Designing a minibinder for a CDGSH-type zinc-finger protein

The target is a CDGSH-type Zn-finger-domain containing protein from Christiangramia.

Target sequence: MSKAKLTVLSNGSLKVQGDFEIVDKEGNVYDLGGREQVSLCRCGLSKNKPFCDGAHRNHFEHTAEAFDLPPKK

Starting binder sequence: GPPVTFENAYRIADEGKKLLDRVKKSGKMSKKFKEKYEEMEDEFDIQLNAAEMFEEKVKKGKGKMPKETIRDNMEYAMKNIKELKKRFGLSN

Structure prediction before any mutation:
């Protein structure tokens, strides 16, 4: 079983690949139409949330570089 | 430019993906262009999926075409296609 991989793209979406499901707060599964990867909105402007629709372009600035979270207390 | 339609948005993004694949298989892609290639690939994929998802919503009566979004995606896709053709000496 392939572990899900989420890639945070600078100025852009959150790309999701691998073995995953997307559910709403009630646990209903979003049907992905056979897609093996999807891109999720990070900018808040998509008209098809949670999915990216390109609206981030020229409206969203973020340099995505990995860092460690502090240890959980 | 081409009329703003789901069919044209799909066709243009699909052309971009196919053009990128040709570039990859040609062996002409420099190491410095590899990051740009991955960026373009992600953008064409987003644009293709957006066209498909919005078309389905309109067909189901769940909204209207977001014309500005589709236009912007088509324009960005065409810009990238033009850049690819220029960089790799491709006609059309």
């Amino acid at each position: 079983m392939s572990k899900a991989k989420l890639t945070v793209l600078s100025n852009g979406s959150l790309k999701v690949q691998g073995d995953f499901e997307i559910v709403d707060k009630e646990g209903n599964v979003y049907d992905l139409g056979g897609r093996e990867q999807v891109s999720l909105c990070r900018c808040g402007l998509s008209k098809n949330k949670p999915f990216c629709d390109g609206a981030h372009r020229n409206h969203f600035e973020h340099t995505a570089e990995a860092f460690d979270l502090p240890p959980k207390k | 430019g081409p009329p703003v339609t789901f069919e044209n948005a799909y066709r243009i993004a699909d052309e971009g993906k196919k053009l990128l694949d040709r570039v990859k298989k040609s062996g002409k892609m420099s190491k410095k262009f590899k990051e740009k290639y991955e960026e373009m690939e992600d953008e064409f994929d987003i644009q293709l999926n957006a066209a498909e998802m919005f078309e389905e919503k309109v067909k189901k009566g769940k909204g209207k075409m977001p014309k500005e979004t589709i236009r912007d995606n088509m324009e960005y896709a065409m810009k990238n296609i033009k850049e690819l053709k220029k960089r790799f000496g491709l006609s059309n």

All structures and outcomes here are computed rather than measured, and real binding may differ.

The first round makes N49D+F54M in the starting design, which serves as the template, or best design so far. On the binder's third helix, Asn49 hydrogen-bonds to the target's Arg35, while Phe54 lies against its Lys47, Asn48 and Asp53. What the pair produces is weaker predicted binding, and the template stays. Asp49 gains a salt bridge to Arg35, but Met54 keeps only Asp53. Losing the ring's broad surface may outweigh the new charge pairing.

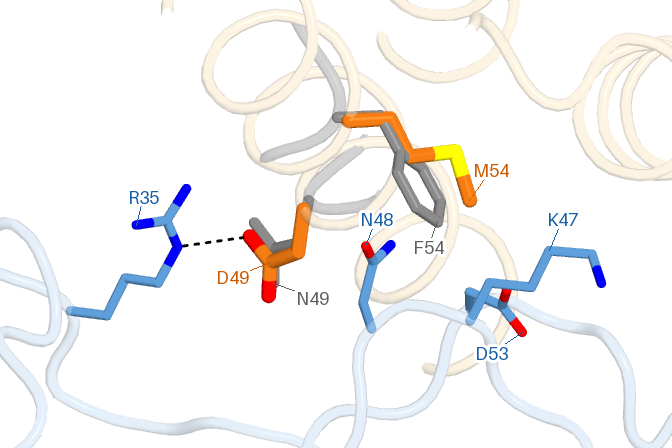
F54M and N49D beside the target's Arg35, Lys47, Asn48 and Asp53, with old side chains gray, new ones orange and target residues blue. Dashes in these pictures mark polar contacts in a single prediction; the text follows the consensus of the predictions, so the two can differ.

Round two tries D42S+E43Y+I46V on the same helix. Asp42 touches the target's Leu9 and pairs with its Lys15, Glu43 bonds to its His56 and Arg57, and Ile46 rests on its Ser39, Cys52 and Asp53. When these edits go in, predicted affinity falls sharply. The binder has no reliable placement, so new contacts cannot be read. Removing neighboring salt bridges together is a plausible cause.

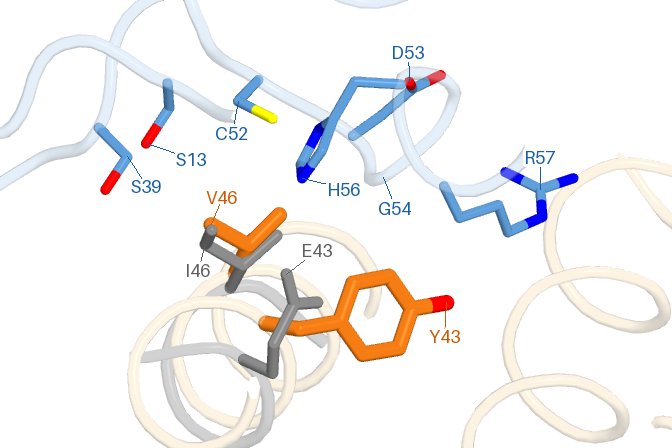
I46V and E43Y near the target's Ser39, Cys52, Asp53, His56 and Arg57.

Next comes D42E+M53I+Y76I. Besides Asp42, this alters Met53, which touches the target's Asn48 and Phe51, and Tyr76, which leans on its Arg57 from the fourth helix. In the model, the edits leave the binder worse at binding. Glu42 trades the Lys15 salt bridge for hydrogen bonds to the target's Ser13 and Ser39. Ile76 still meets Arg57, but Ile53 misses Phe51, suggesting that methionine's reach is useful.

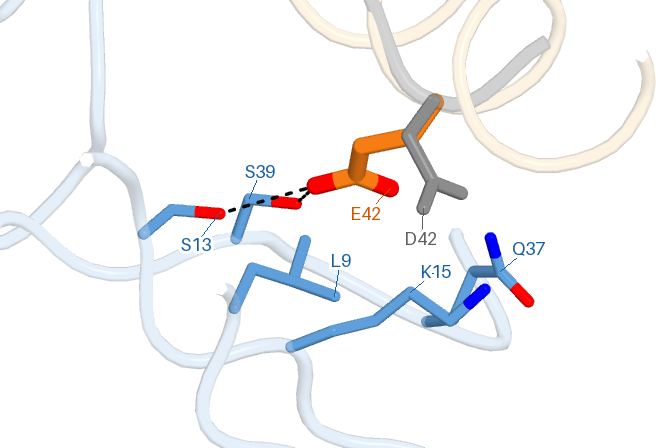
D42E among the target's Leu9, Ser13, Lys15, Gln37 and Ser39.

Round four combines Q47E+N49R+F54Y, changing Gln47, which grazes the target's Arg57, along with Asn49 and Phe54. The binder is expected to bind less tightly. Glu47 forms a salt bridge with Arg57, and Tyr54 hydrogen-bonds to the target's Asp53 and the backbone of its Lys47 and Asn48. Arg49, however, puts positive charge beside the target's Arg35, and repulsion may offset those gains.

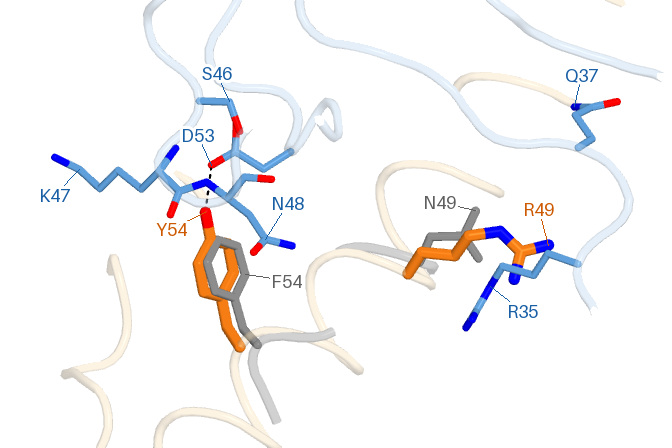
F54Y and N49R with the target's Arg35, Lys47, Asn48 and Asp53.

In F54Y+N73E, the ring edit accompanies one at Asn73, which hydrogen-bonds from the fourth helix to the target's Arg57 and Asp53 backbone. The predicted result is weaker binding. Tyr54 again bonds to Asp53, and Glu73 pairs with Arg57, but the backbone bond disappears, as does the touch of the binder's Thr69 on Asp53. An amide can donate a hydrogen bond where a carboxylate cannot, which may matter here.

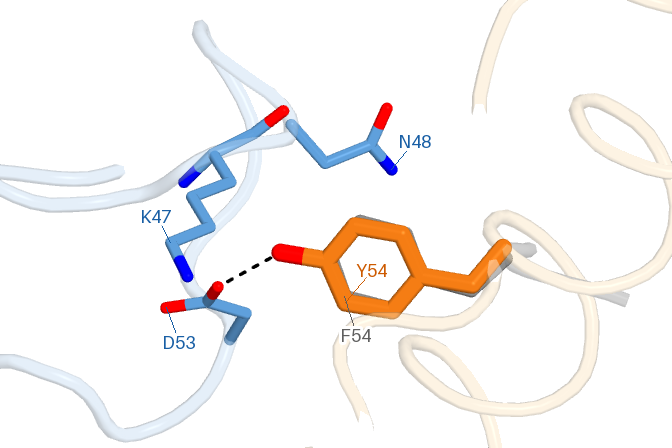
F54Y beside the target's Lys47, Asn48 and Asp53.

Round six makes K57E+D72N. The binder's Lys57 hydrogen-bonds to the target's Asn48, and its Asp72 only brushes the target's Arg57. With these edits in place, modelled affinity falls. Asn72 remains marginal, while Glu57 finds no lasting partner. The lost bond to Asn48 is a likely contributor.

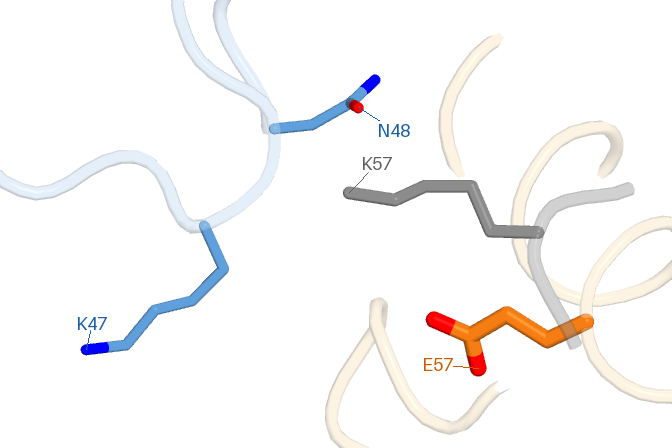
K57E near the target's Lys47 and Asn48.

A50Y+M53V+D72S revisits Met53 and Asp72 and enlarges Ala50, which sits against the target's Asp53. In the model, the binder comes out a poorer partner. Tyr50 reaches the target's Asn48 as well, but Val53 loses Phe51 and scarcely meets Asn48, and the binder's Phe54 leaves Lys47. Ser72 stays peripheral. Moving bulk from one helical turn to another seems to disturb the fit.

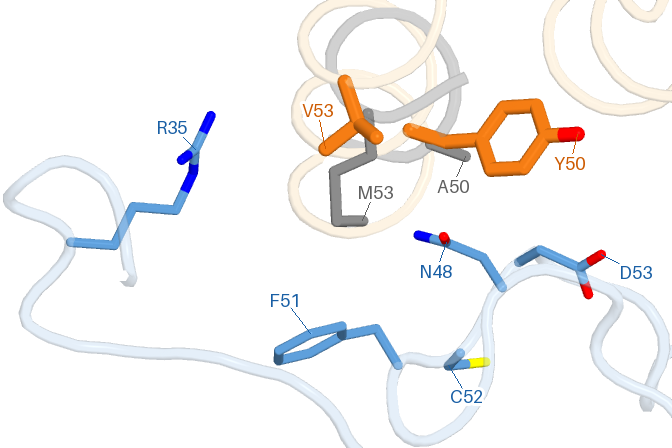
M53V and A50Y with the target's Asn48, Phe51, Cys52 and Asp53.

Round eight tests D72E alone, lengthening the acid at the edge of the target's Arg57. The binder is expected to bind about as tightly, and the edit is not kept. Glu72 still only skims the arginine, so the extra length apparently buys nothing.

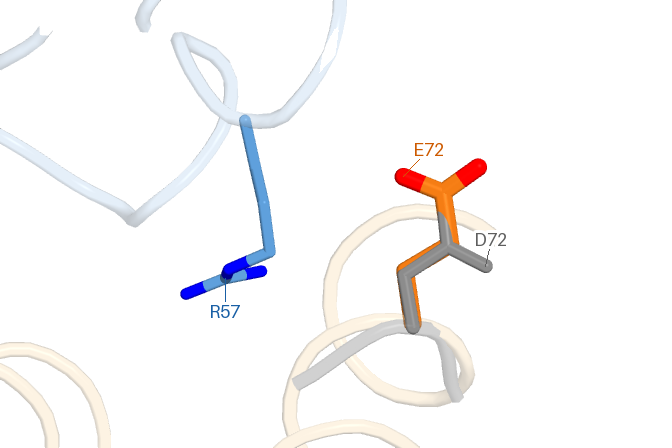
D72E near the target's Arg57.

D42Q+N49E+F54H changes the binder residues facing the target's Lys15, Arg35 and Lys47–Asn48 loop respectively. What it produces is much weaker predicted binding. No dependable bound arrangement emerges. Disturbing sites along the whole helix may be too much, though no single edit can be blamed.

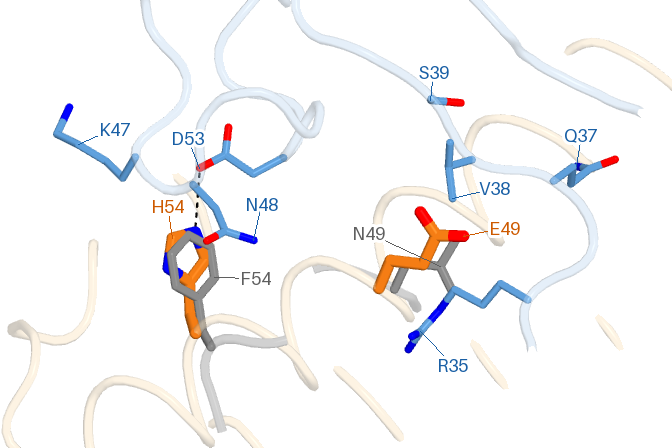
F54H and N49E near the target's Arg35, Lys47, Asn48 and Asp53.

Round ten isolates I46V, trimming the side chain that covers the target's Ser39, Cys52 and Asp53. Predicted affinity holds, and the template is unchanged. Val46 keeps Cys52 and Asp53, while the binder's Asp42 swings from the target's Lys15 to its Ser13 and Ser39. Both the smaller side chain and that exchange appear tolerable, so valine alone does not explain round two.

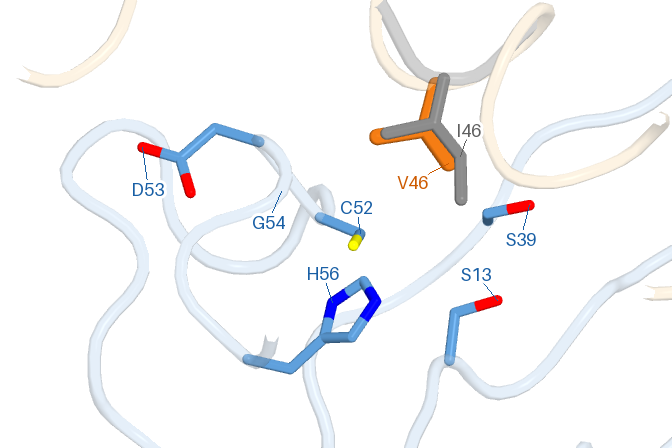
I46V beside the target's Ser39, Cys52 and Asp53.

E52Q neutralizes the binder's Glu52, which forms a salt bridge with the target's Arg35. In the model, it leaves the binder no better or worse at binding, and it is set aside. Gln52 hydrogen-bonds to the same arginine, so a neutral polar partner seems sufficient here.

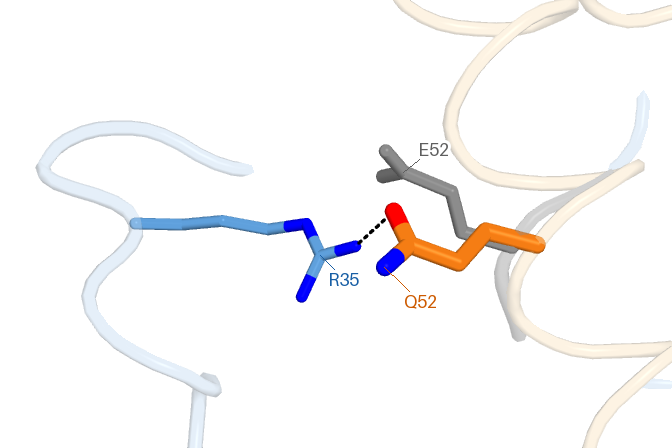
E52Q with the target's Arg35.

Round twelve makes N49D+N80D. Asn49 bonds to the target's Arg35, while Asn80, on the fourth helix, has no stable target contact. With this pair, the binder is expected to bind far more tightly, and it becomes the template. Asp49 forms a salt bridge with Arg35, and Asp80 with the target's Arg57. Matching these arginines with acids while retaining Phe54 probably explains the contrast with round one, though neither edit is tested alone.

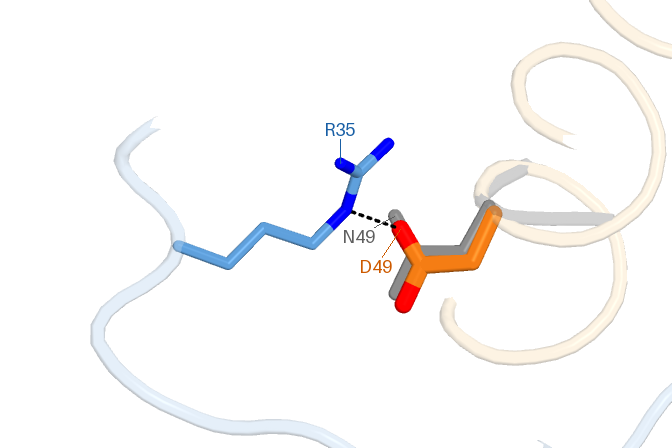
N49D with the target's Arg35.

K25E+F54H+E55K replaces Phe54, on the target's Lys47, Asn48 and Asp53, and reverses the charges of the binder's Lys25 and Glu55, which have no steady hold on the target. The outcome is far weaker predicted binding. His54 keeps Lys47 and Asn48 and hydrogen-bonds to Asp53, while the other new residues stay clear. The smaller, more polar ring may fit poorly, or the charge reversals may unsettle the binder itself.

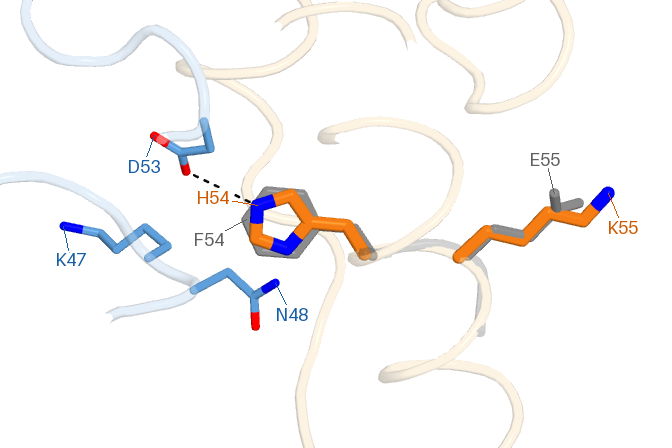
F54H and E55K with the target's Lys47, Asn48 and Asp53.

Round fourteen tries F54Y+Y76R+D80T, altering Phe54 and the binder's grip on the target's Arg57. Tyr76 lies along that arginine and hydrogen-bonds to its backbone and to the target's Asn58, while Asp80 pairs with its charge. When the edits go in, computed affinity drops steeply. Thr80 loses the salt bridge, and Arg76 brings like charge close to Arg57. That probably outweighs new hydrogen bonds from Arg76 to the target's Gly54 backbone and from Tyr54 to its Asn48 backbone and Asp53.

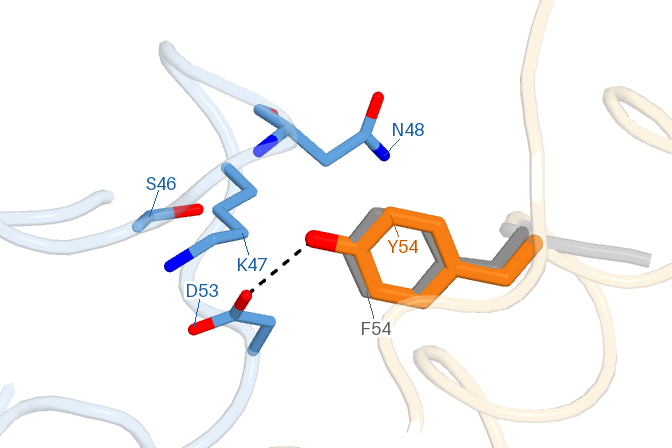
F54Y beside the target's Ser46, Lys47, Asn48 and Asp53.

A50Y now comes alone, at the small residue resting on the target's Asp53. In the model, it leaves the binder much worse at binding. Tyr50 still touches only Asp53, while the binder's Met53 loses the target's Phe51 and its Asp42 leaves Lys15. The ring is probably too bulky and shifts the helix.

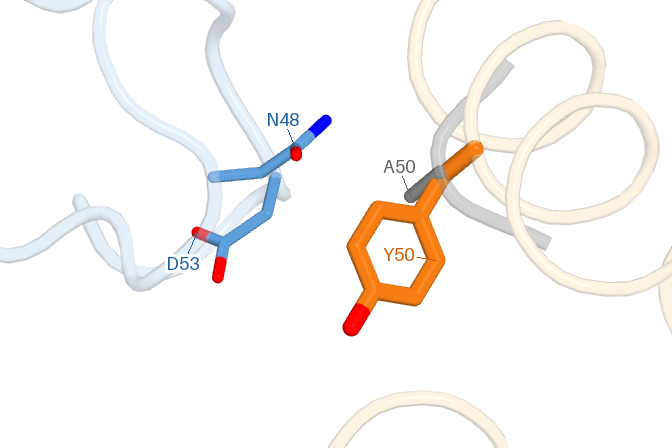
A50Y near the target's Asn48 and Asp53.

Round sixteen makes E39N in a binder loop, where Glu39 has no persistent target contact. The binder is expected to bind more tightly, and the edit joins the template. Asn39 lightly touches the target's Leu9, and the binder's Tyr76 settles against Asn58. A shorter, neutral side chain may sit more easily by the leucine, though such small contact changes explain little.

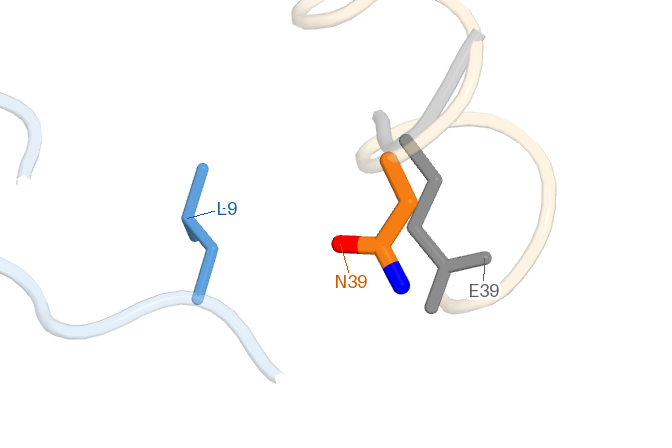
E39N near the target's Leu9.

P66L replaces a loop proline that just reaches the target's Lys47. What it produces is essentially unaltered predicted binding, so the template stands. The binder's Leu66 and Met53 gain the target's Asp53, but Ile46 loses it, Met53 leaves Phe51 and Phe54 leaves Lys47. The gains and losses seem to cancel.

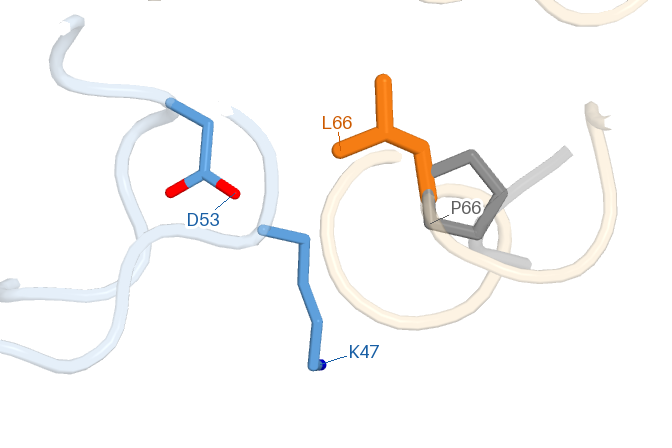
P66L with the target's Lys47 and Asp53.

Round eighteen combines D14K+E38P+A50T. Asp14 in the first helix and Glu38 in a loop have no regular target partner, while Ala50 meets the target's Asp53. With these edits, predicted affinity rises, and all are carried forward. Thr50 stays on Asp53, the binder's Phe54 lets go of it, and Lys14 and Pro38 remain off the interface. The contacts do not explain the gain; threonine may fill the space modestly, or proline may stiffen the loop.

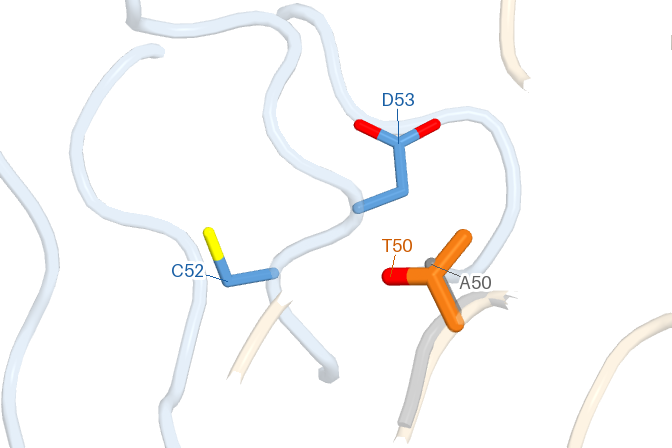
A50T beside the target's Cys52 and Asp53.

D42I+F54Y changes Asp42, on the target's Leu9 and Lys15, and Phe54, now on its Lys47 and Asn48. In the model, the pair leaves the binder worse at binding, and it is dropped. Ile42 touches the same residues but cannot form a salt bridge, and the binder's Met53 loses a contact with the target's Arg35. Tyr54 again bonds to the Asn48 backbone and Asp53. Those bonds may not repay the cost of taking polar groups out of water.

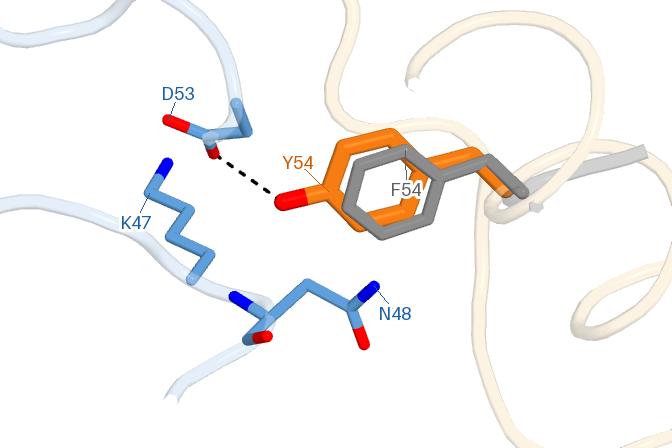
F54Y with the target's Lys47, Asn48 and Asp53.

The best design overall carries D14K+E38P+E39N+N49D+A50T+N80D and is predicted to bind far better than the start, with a confidently modelled interface.

Final binder sequence: GPPVTFENAYRIAKEGKKLLDRVKKSGKMSKKFKEKYPNMEDEFDIQLDTAEMFEEKVKKGKGKMPKETIRDNMEYAMKDIKELKKRFGLSN

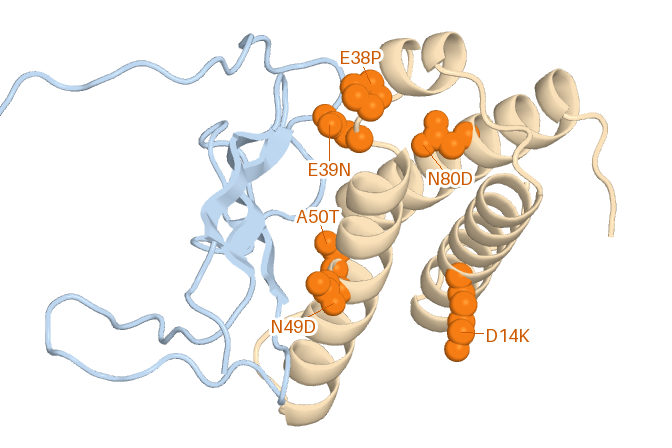
The final complex, with the target pale blue, the binder pale orange and side chains that differ from the start as orange spheres.

The predictions favor acids facing the target's arginines: binder Asp49 at Arg35 and Asp80 at Arg57. Glu52 also serves Arg35, though glutamine does about as well. Designs placing a binder arginine beside either target arginine fare worse.

Along the third helix, the predictions favor Asp42 by the target's Leu9 and Lys15, Glu43 at its His56, and isoleucine or valine at position 46 over its Cys52 and Asp53. Position 50 suits a small residue such as alanine or threonine, and not tyrosine. Long, flexible Met53 reaches the target's Phe51, while Phe54 and Lys57 hold its Lys47–Asn48 loop. Every design replacing Phe54 fares worse, even with added hydrogen bonds, although other edits always accompany the change.

Elsewhere, the favored binder has neutral Asn39 on the target's Leu9 and Ser10 backbone, Thr69 against its Asp53, Asn73 bonding to that residue's backbone, and Tyr76 along its Arg57. Overall, the predictions reward complementary charges added around this close fit, and discourage trading the existing packing for extra polar bonds.